Minibinder design against a PTS sugar transporter IIA subunit

The target was subunit IIA of a PTS sugar transporter from Actinomycetaceae, or possibly one domain of it. Such subunits relay a phosphoryl group during bacterial sugar uptake.

Target sequence: MFGFAKKGVALAAPVAGEVIGIESVQDDVFSQKILGDGFGVVPEPHSDQMVVCAPAPGTIVSLFPTGHAFGIETDDGLEILVHIGLDTVEMKGDGFQAHLAKGAHVDAGSPVVTVDLAKVRAAGCDPIVLVVLTNKNQVKSLSLDLVALATSGSNVATVKMG

Starting binder, 82 residues: MEEAEEEIEELLDALAEDLDNEIAFLIAARDIMSILKRNGLSNEEAIEFAKKLREIDPDERYEALKSFVKEFLRKNKRKKKQ

The site on the target combined a hydrophobic surface, including F30, I34, L35, F64, L81 and V89, with the histidines H68 and H83 and charged residues such as D27, D28, D87, E90 and K92. The binder laid its second helix across this surface, flanked by its first and third. All structures and binding outcomes here were computed, and none was measured in an experiment.

Round 1 made the replacements A28→N + N43→L. The binder's A28, in helix 2, rested on target F64, and its N43, in helix 3, hydrogen-bonded to target D28. The design ranked far worse than the start and was dropped. Both new residues kept the same partners, but leucine could not form the hydrogen bond. A larger, polar side chain may have fitted poorly against the phenyl ring, though the two effects were not separated.

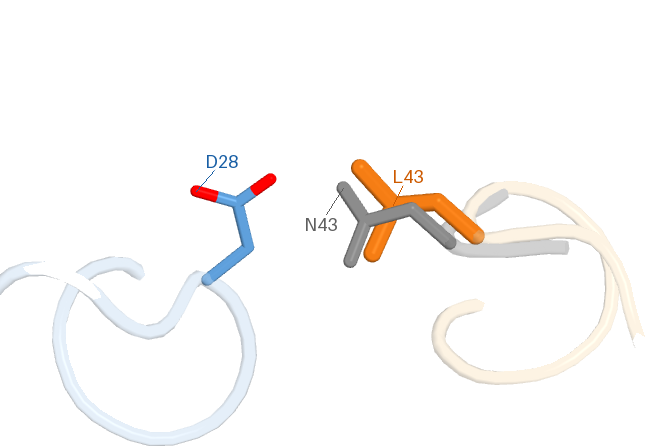
N43→L beside target D28, with the old side chain in gray, the new one in orange and target residues in blue. Throughout, dashed lines are the polar contacts of just the one model drawn; some don't hold up in repeat predictions, and the text doesn't count them.

Round 2 tried E3→Q in helix 1, where the glutamate formed a salt bridge with target K92. The replacement was predicted to be neutral and was not kept. Glutamine hardly reached the lysine, suggesting that this ion pair near the binder's end contributed little.

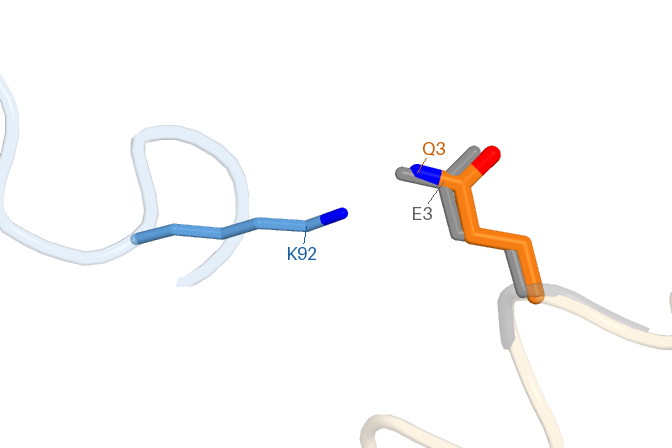
E3→Q with target K92.

In round 3, A14→V changed a helix 1 alanine that had no consistent contact with the target. The design was predicted to bind better and became the best design so far. Valine reached target F64 and P65, and binder L26 gained contact with target L35. The added methyl groups probably filled space beside two nonpolar rings that alanine was too short to cover.

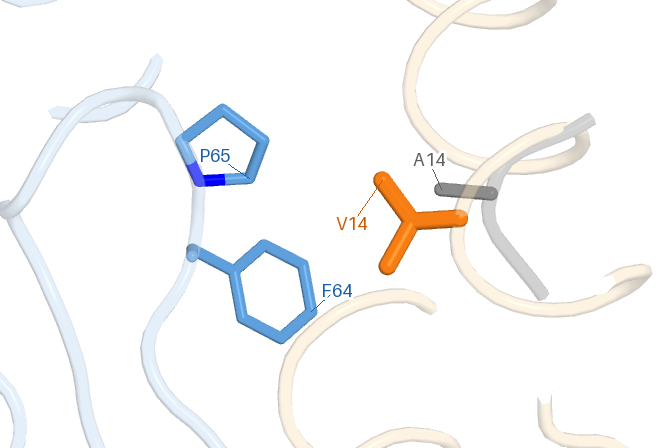
A14→V with target F64 and P65.

Round 4 tested A24→T in helix 2, where alanine only grazed target S62 and F64. This ranked better, and the threonine was carried forward with V14. It hydrogen-bonded to S62 and lay against F64. A small side chain bearing both a hydroxyl and a methyl group plausibly suited a spot with a polar neighbor and an aromatic one.

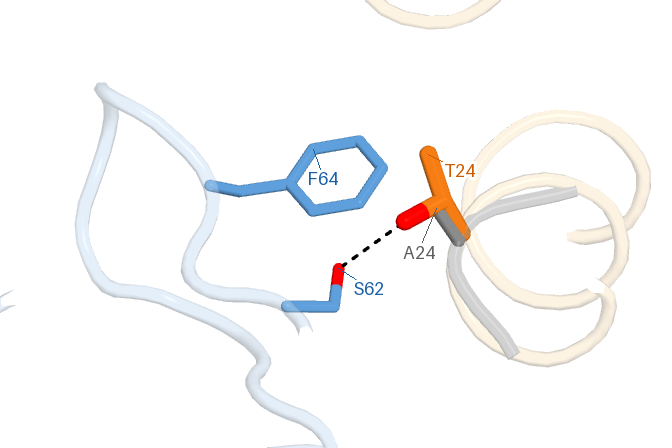
A24→T with target S62 and F64.

Round 5 introduced N21→Y in the loop before helix 2. The asparagine had hydrogen-bonded to the backbone of target V61. The replacement was predicted to diminish binding sharply and was discarded. Tyrosine still touched V61 but lost the bond, so the position appeared to depend on a short polar group placed at the strand's backbone, something a bulky ring could not supply.

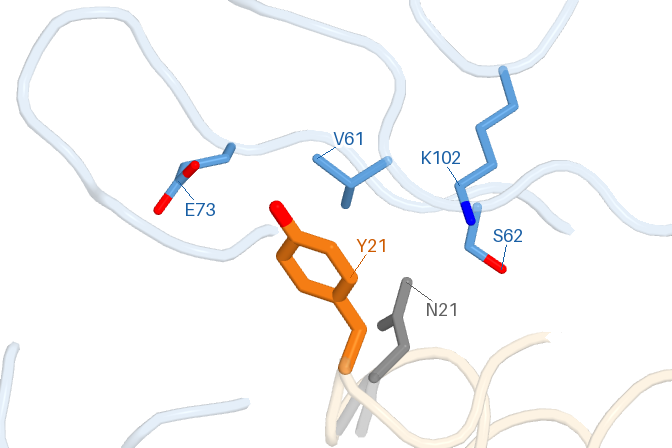
N21→Y with target V61, S62, E73 and K102.

In round 6 the replacement was I47→L, at a helix 3 residue lying against target D28, Q32 and I34. The ranking barely moved, and isoleucine stayed. Leucine traded target I34 for V29, while binder A50 lost its own contact with V29. Two hydrophobic residues of equal size seemed to cover this patch about equally well.

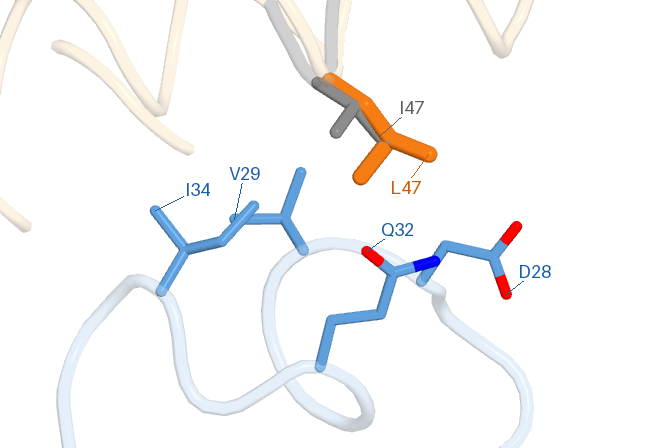
I47→L with target D28, V29, Q32 and I34.

Round 7 combined I35→V + N43→A. Binder I35, in helix 2, touched target V89, and binder N43 was hydrogen-bonded to target D28. The pair was predicted to be neutral and was set aside. Valine no longer held a contact with the target, and alanine scarcely met D28. Neither original contact looked essential, which also made the lost hydrogen bond a less likely explanation for round 1.

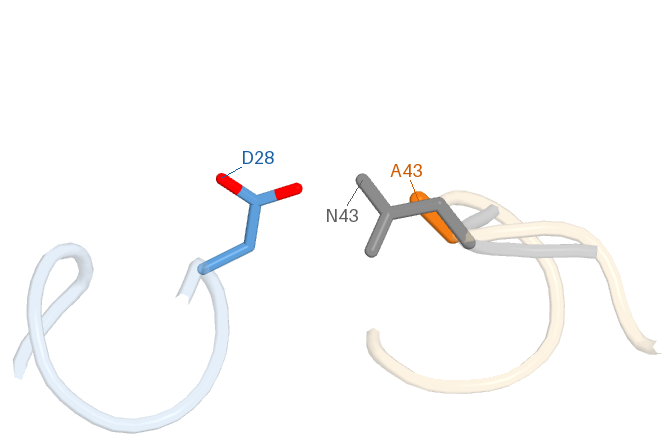
N43→A with target D28.

Round 8 made T24→M, replacing the threonine that bonded to target S62 and leaned on F64. The design was predicted to bind worse, so threonine remained. Methionine touched both residues without the hydrogen bond. That loss, or the difficulty of fitting a longer chain, may have been responsible.

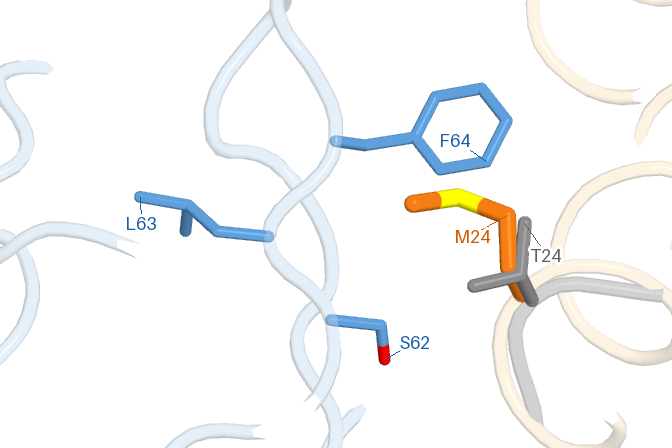
T24→M with target S62, L63 and F64.

Round 9 paired T24→L + R30→K, both in helix 2. The threonine engaged target S62 and F64, while the arginine formed salt bridges with target D27 and D87 and lay over F30 and L35. The result ranked about level with the best design so far and was not adopted. Leucine kept both neighbors but not the hydrogen bond. Lysine gave up target D87, retained the other contacts and added V29. Either both replacements were tolerated or one offset the other, so the bond to S62 could not be called indispensable.

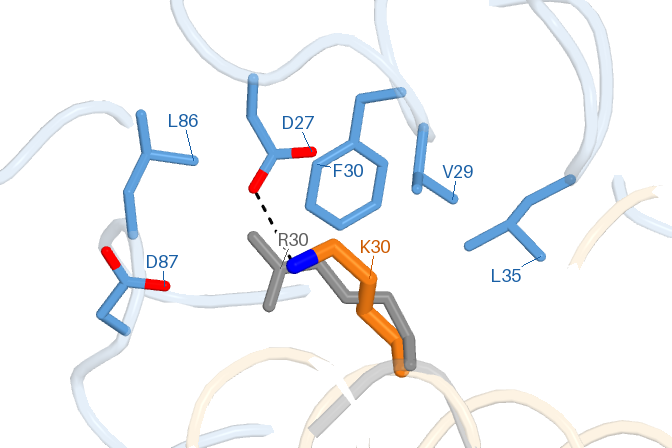
R30→K with target D27, V29, F30, L35, L86 and D87.

Round 10 tried N43→S + R54→K in helix 3. The asparagine bonded to target D28. The arginine hydrogen-bonded to the target backbone at I34, L35 and T134, but also sat near the positive charge of target K136. Predicted binding was essentially unchanged, and neither replacement was kept. Serine preserved the bond to D28, whereas lysine bonded only to T134. Relief of repulsion from K136 may have balanced the lost bonds.

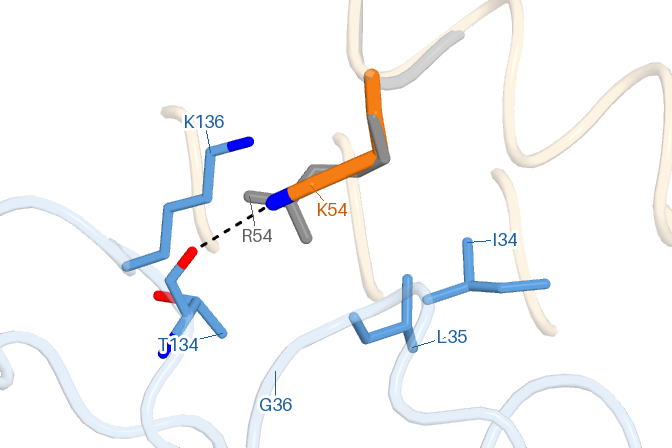
R54→K with target I34, L35, G36, T134 and K136.

In round 11, I23→L + T24→A changed neighbors in helix 2. The isoleucine sat on target G71, E79 and L81, and the threonine on S62 and F64. The design ranked far worse and was abandoned. Leucine kept target G71 and L81 and exchanged E79 for I80 and T134, while alanine nearly lost touch with both its partners. Undoing the gain of round 4 probably explained part of the drop, but the leucine's share could not be read from this pair.

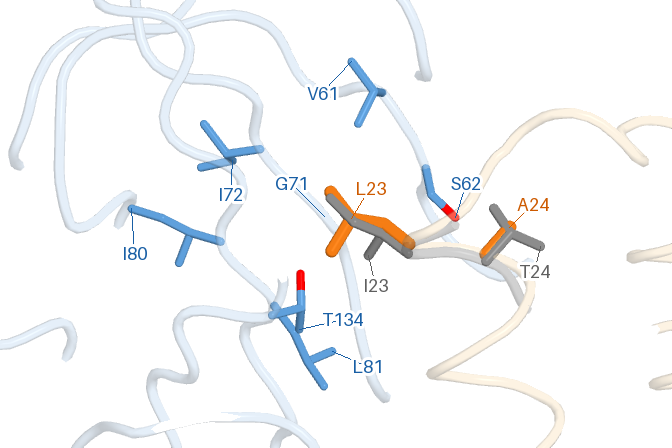
I23→L + T24→A with target V61, S62, G71, I72, I80, L81 and T134.

Round 12 tested D18→N, at a loop aspartate that formed a salt bridge with target K102. The replacement was predicted to be deleterious and was rejected. Asparagine made only a faint contact with the lysine. Since the two side chains are nearly the same size, the negative charge was probably what mattered.

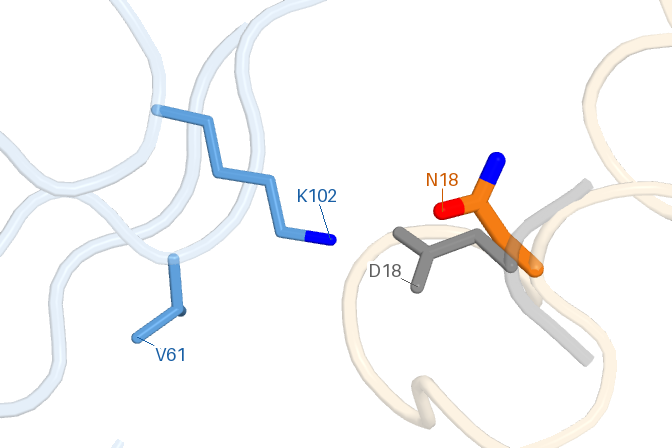
D18→N with target V61 and K102.

Round 13 introduced L26→H + D31→H in helix 2. The leucine touched target L35 and T134, and the aspartate hydrogen-bonded to target H68 and H83 while touching V89. The design was predicted to bind far worse and went no further. Binder H26 kept the same neighbors, but H31 lost the histidine bonds and lay against target F64 and V89. Binder V14 also came away from target F64 and P65. Losing the carboxylate was a likely cause, although a polar ring in place of leucine could have contributed.

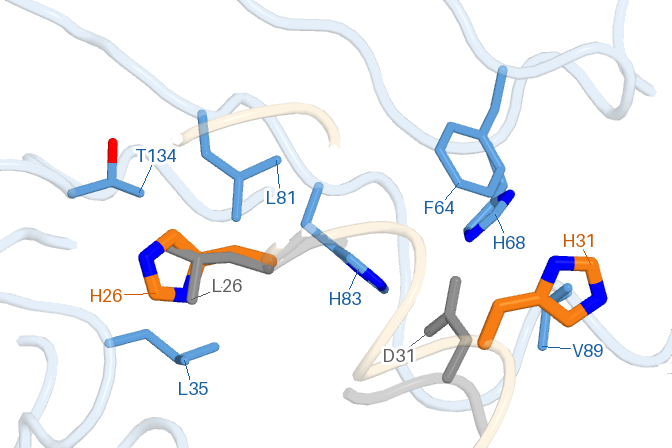
L26→H + D31→H with target L35, F64, H68, L81, H83, V89 and T134.

Round 14 made V14→E + K51→Y. The valine covered target F64 and P65, and the lysine, in helix 3, lay along target I34. The pair ranked worse, leaving the best design so far in place. Both new residues kept those partners, though binder I47 lost contact with target I34. A charge against two nonpolar rings may have been costly, but the tyrosine was not tested separately.

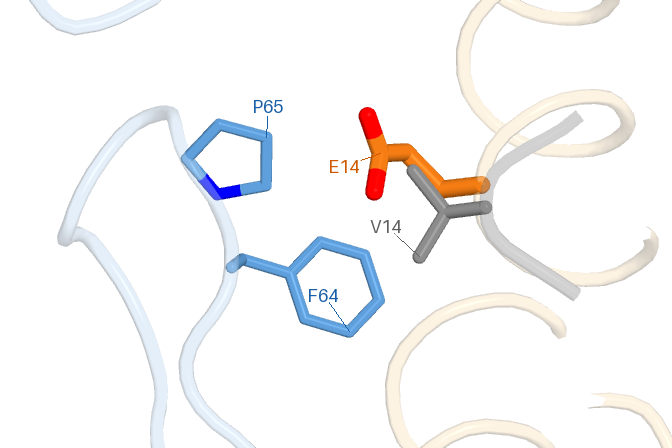
V14→E with target F64 and P65.

In round 15, T24→I replaced the threonine at target S62 and F64 with another beta-branched residue. This was predicted to diminish binding greatly and was not retained. Isoleucine touched both residues without a hydrogen bond, and binder I27 lost contact with target F70. Leucine had lacked the same bond in round 9, so side-chain shape may also have mattered, perhaps by nudging the helix. The contacts did not fully explain the size of the drop.

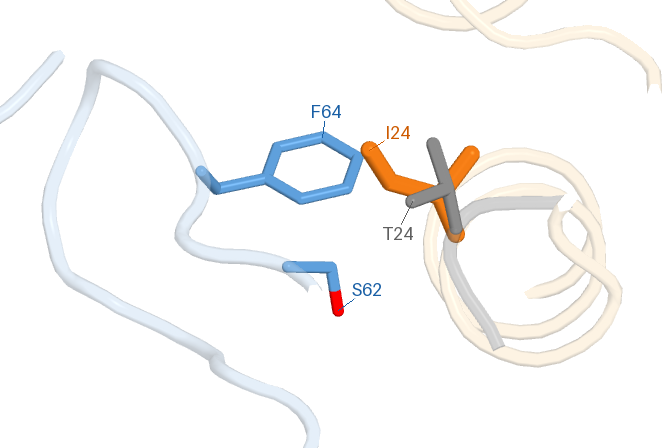
T24→I with target S62 and F64.

Round 16 combined E7→I + R30→V. The glutamate, in helix 1, lay against target K92, and the arginine bridged to target D27 and D87 above F30 and L35. The pair was predicted to boost binding and became the best design so far. Binder I7 touched target E90 and K92, and V30 nestled against target V29, F30 and L35. Binder K37 now formed a salt bridge with target D27 and binder R38 reached D87, while binder N43 drifted from target D28. Valine may have suited the hydrophobic patch as neighbors took over the acids, and isoleucine removed a negative charge near target E90. Neither replacement could be credited alone.

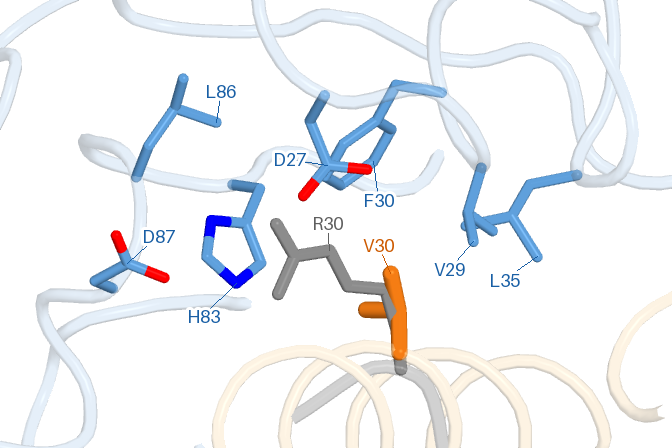
R30→V with target D27, V29, F30, L35, H83, L86 and D87.

Round 17 tried N43→K, where the asparagine now only brushed target D28. The design ranked about the same and was not kept. Lysine did form a salt bridge with D28, but an ion pair at the edge of an interface competes with water, which may be why it added so little.

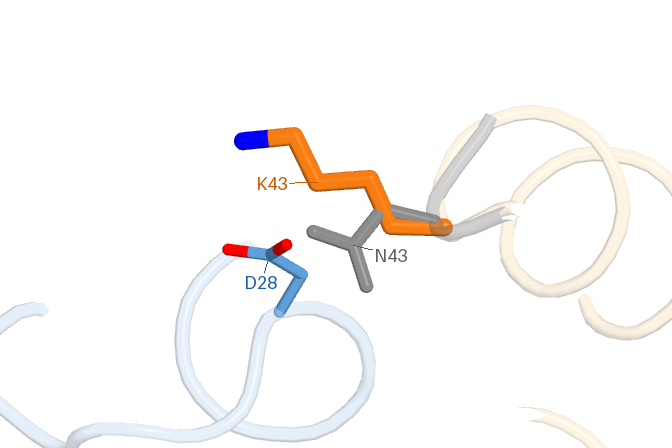
N43→K with target D28.

Round 18 made I23→L alone, at the isoleucine resting on target G71, E79 and L81. It was predicted to be neutral, and isoleucine stayed. Leucine again exchanged target E79 for I80 and T134. This pointed toward T24→A as the main problem in round 11, although the background had changed in between.

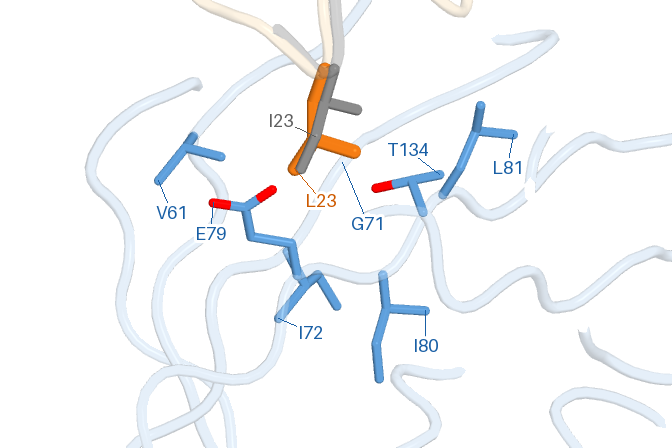
I23→L with target V61, G71, I72, E79, I80, L81 and T134.

The best design overall came from round 16 and carried E7→I + A14→V + A24→T + R30→V. It ranked far better than the start, and its interface was predicted with confidence.

Final binder: MEEAEEIIEELLDVLAEDLDNEITFLIAAVDIMSILKRNGLSNEEAIEFAKKLREIDPDERYEALKSFVKEFLRKNKRKKKQ

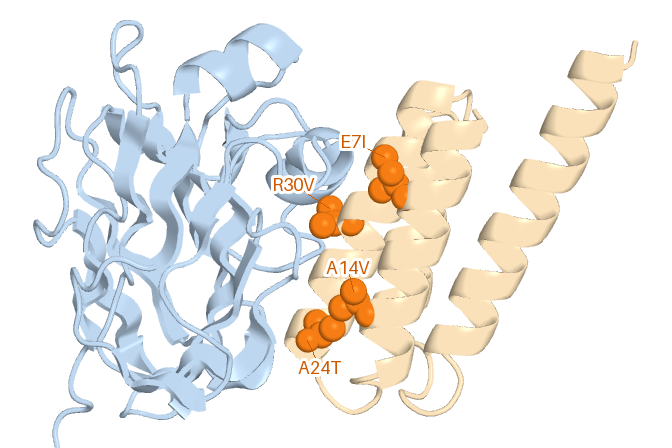
The final complex, with the target in pale blue, the binder in pale orange and the side chains that differ from the start as orange spheres.

For this target, the predictions favored compact side chains around F64: valine at binder position 14 and threonine at 24, where it also bonded to target S62. They accepted isoleucine or leucine at 23 and 47, and favored isoleucine at 7 together with valine at 30. Binder I27 lay over target F64, A69, F70 and L81 but was never varied. The polar residues they supported were binder D18 opposite target K102, N21 at the backbone of target V61 and, less certainly, D31 at target H68 and H83. Binder positions 3 and 43 appeared to matter little.

The predictions argued against removing the charge at binder position 18, a bulky aromatic at 21, and alanine, methionine or isoleucine at 24. They also cast doubt on glutamate at 14, asparagine at 28 and histidine at 26 or 31, though each was seen only in a pair. Overall, they favored a close fit over the target's hydrophobic surface, held by well-placed polar groups at the loop and along helix 2.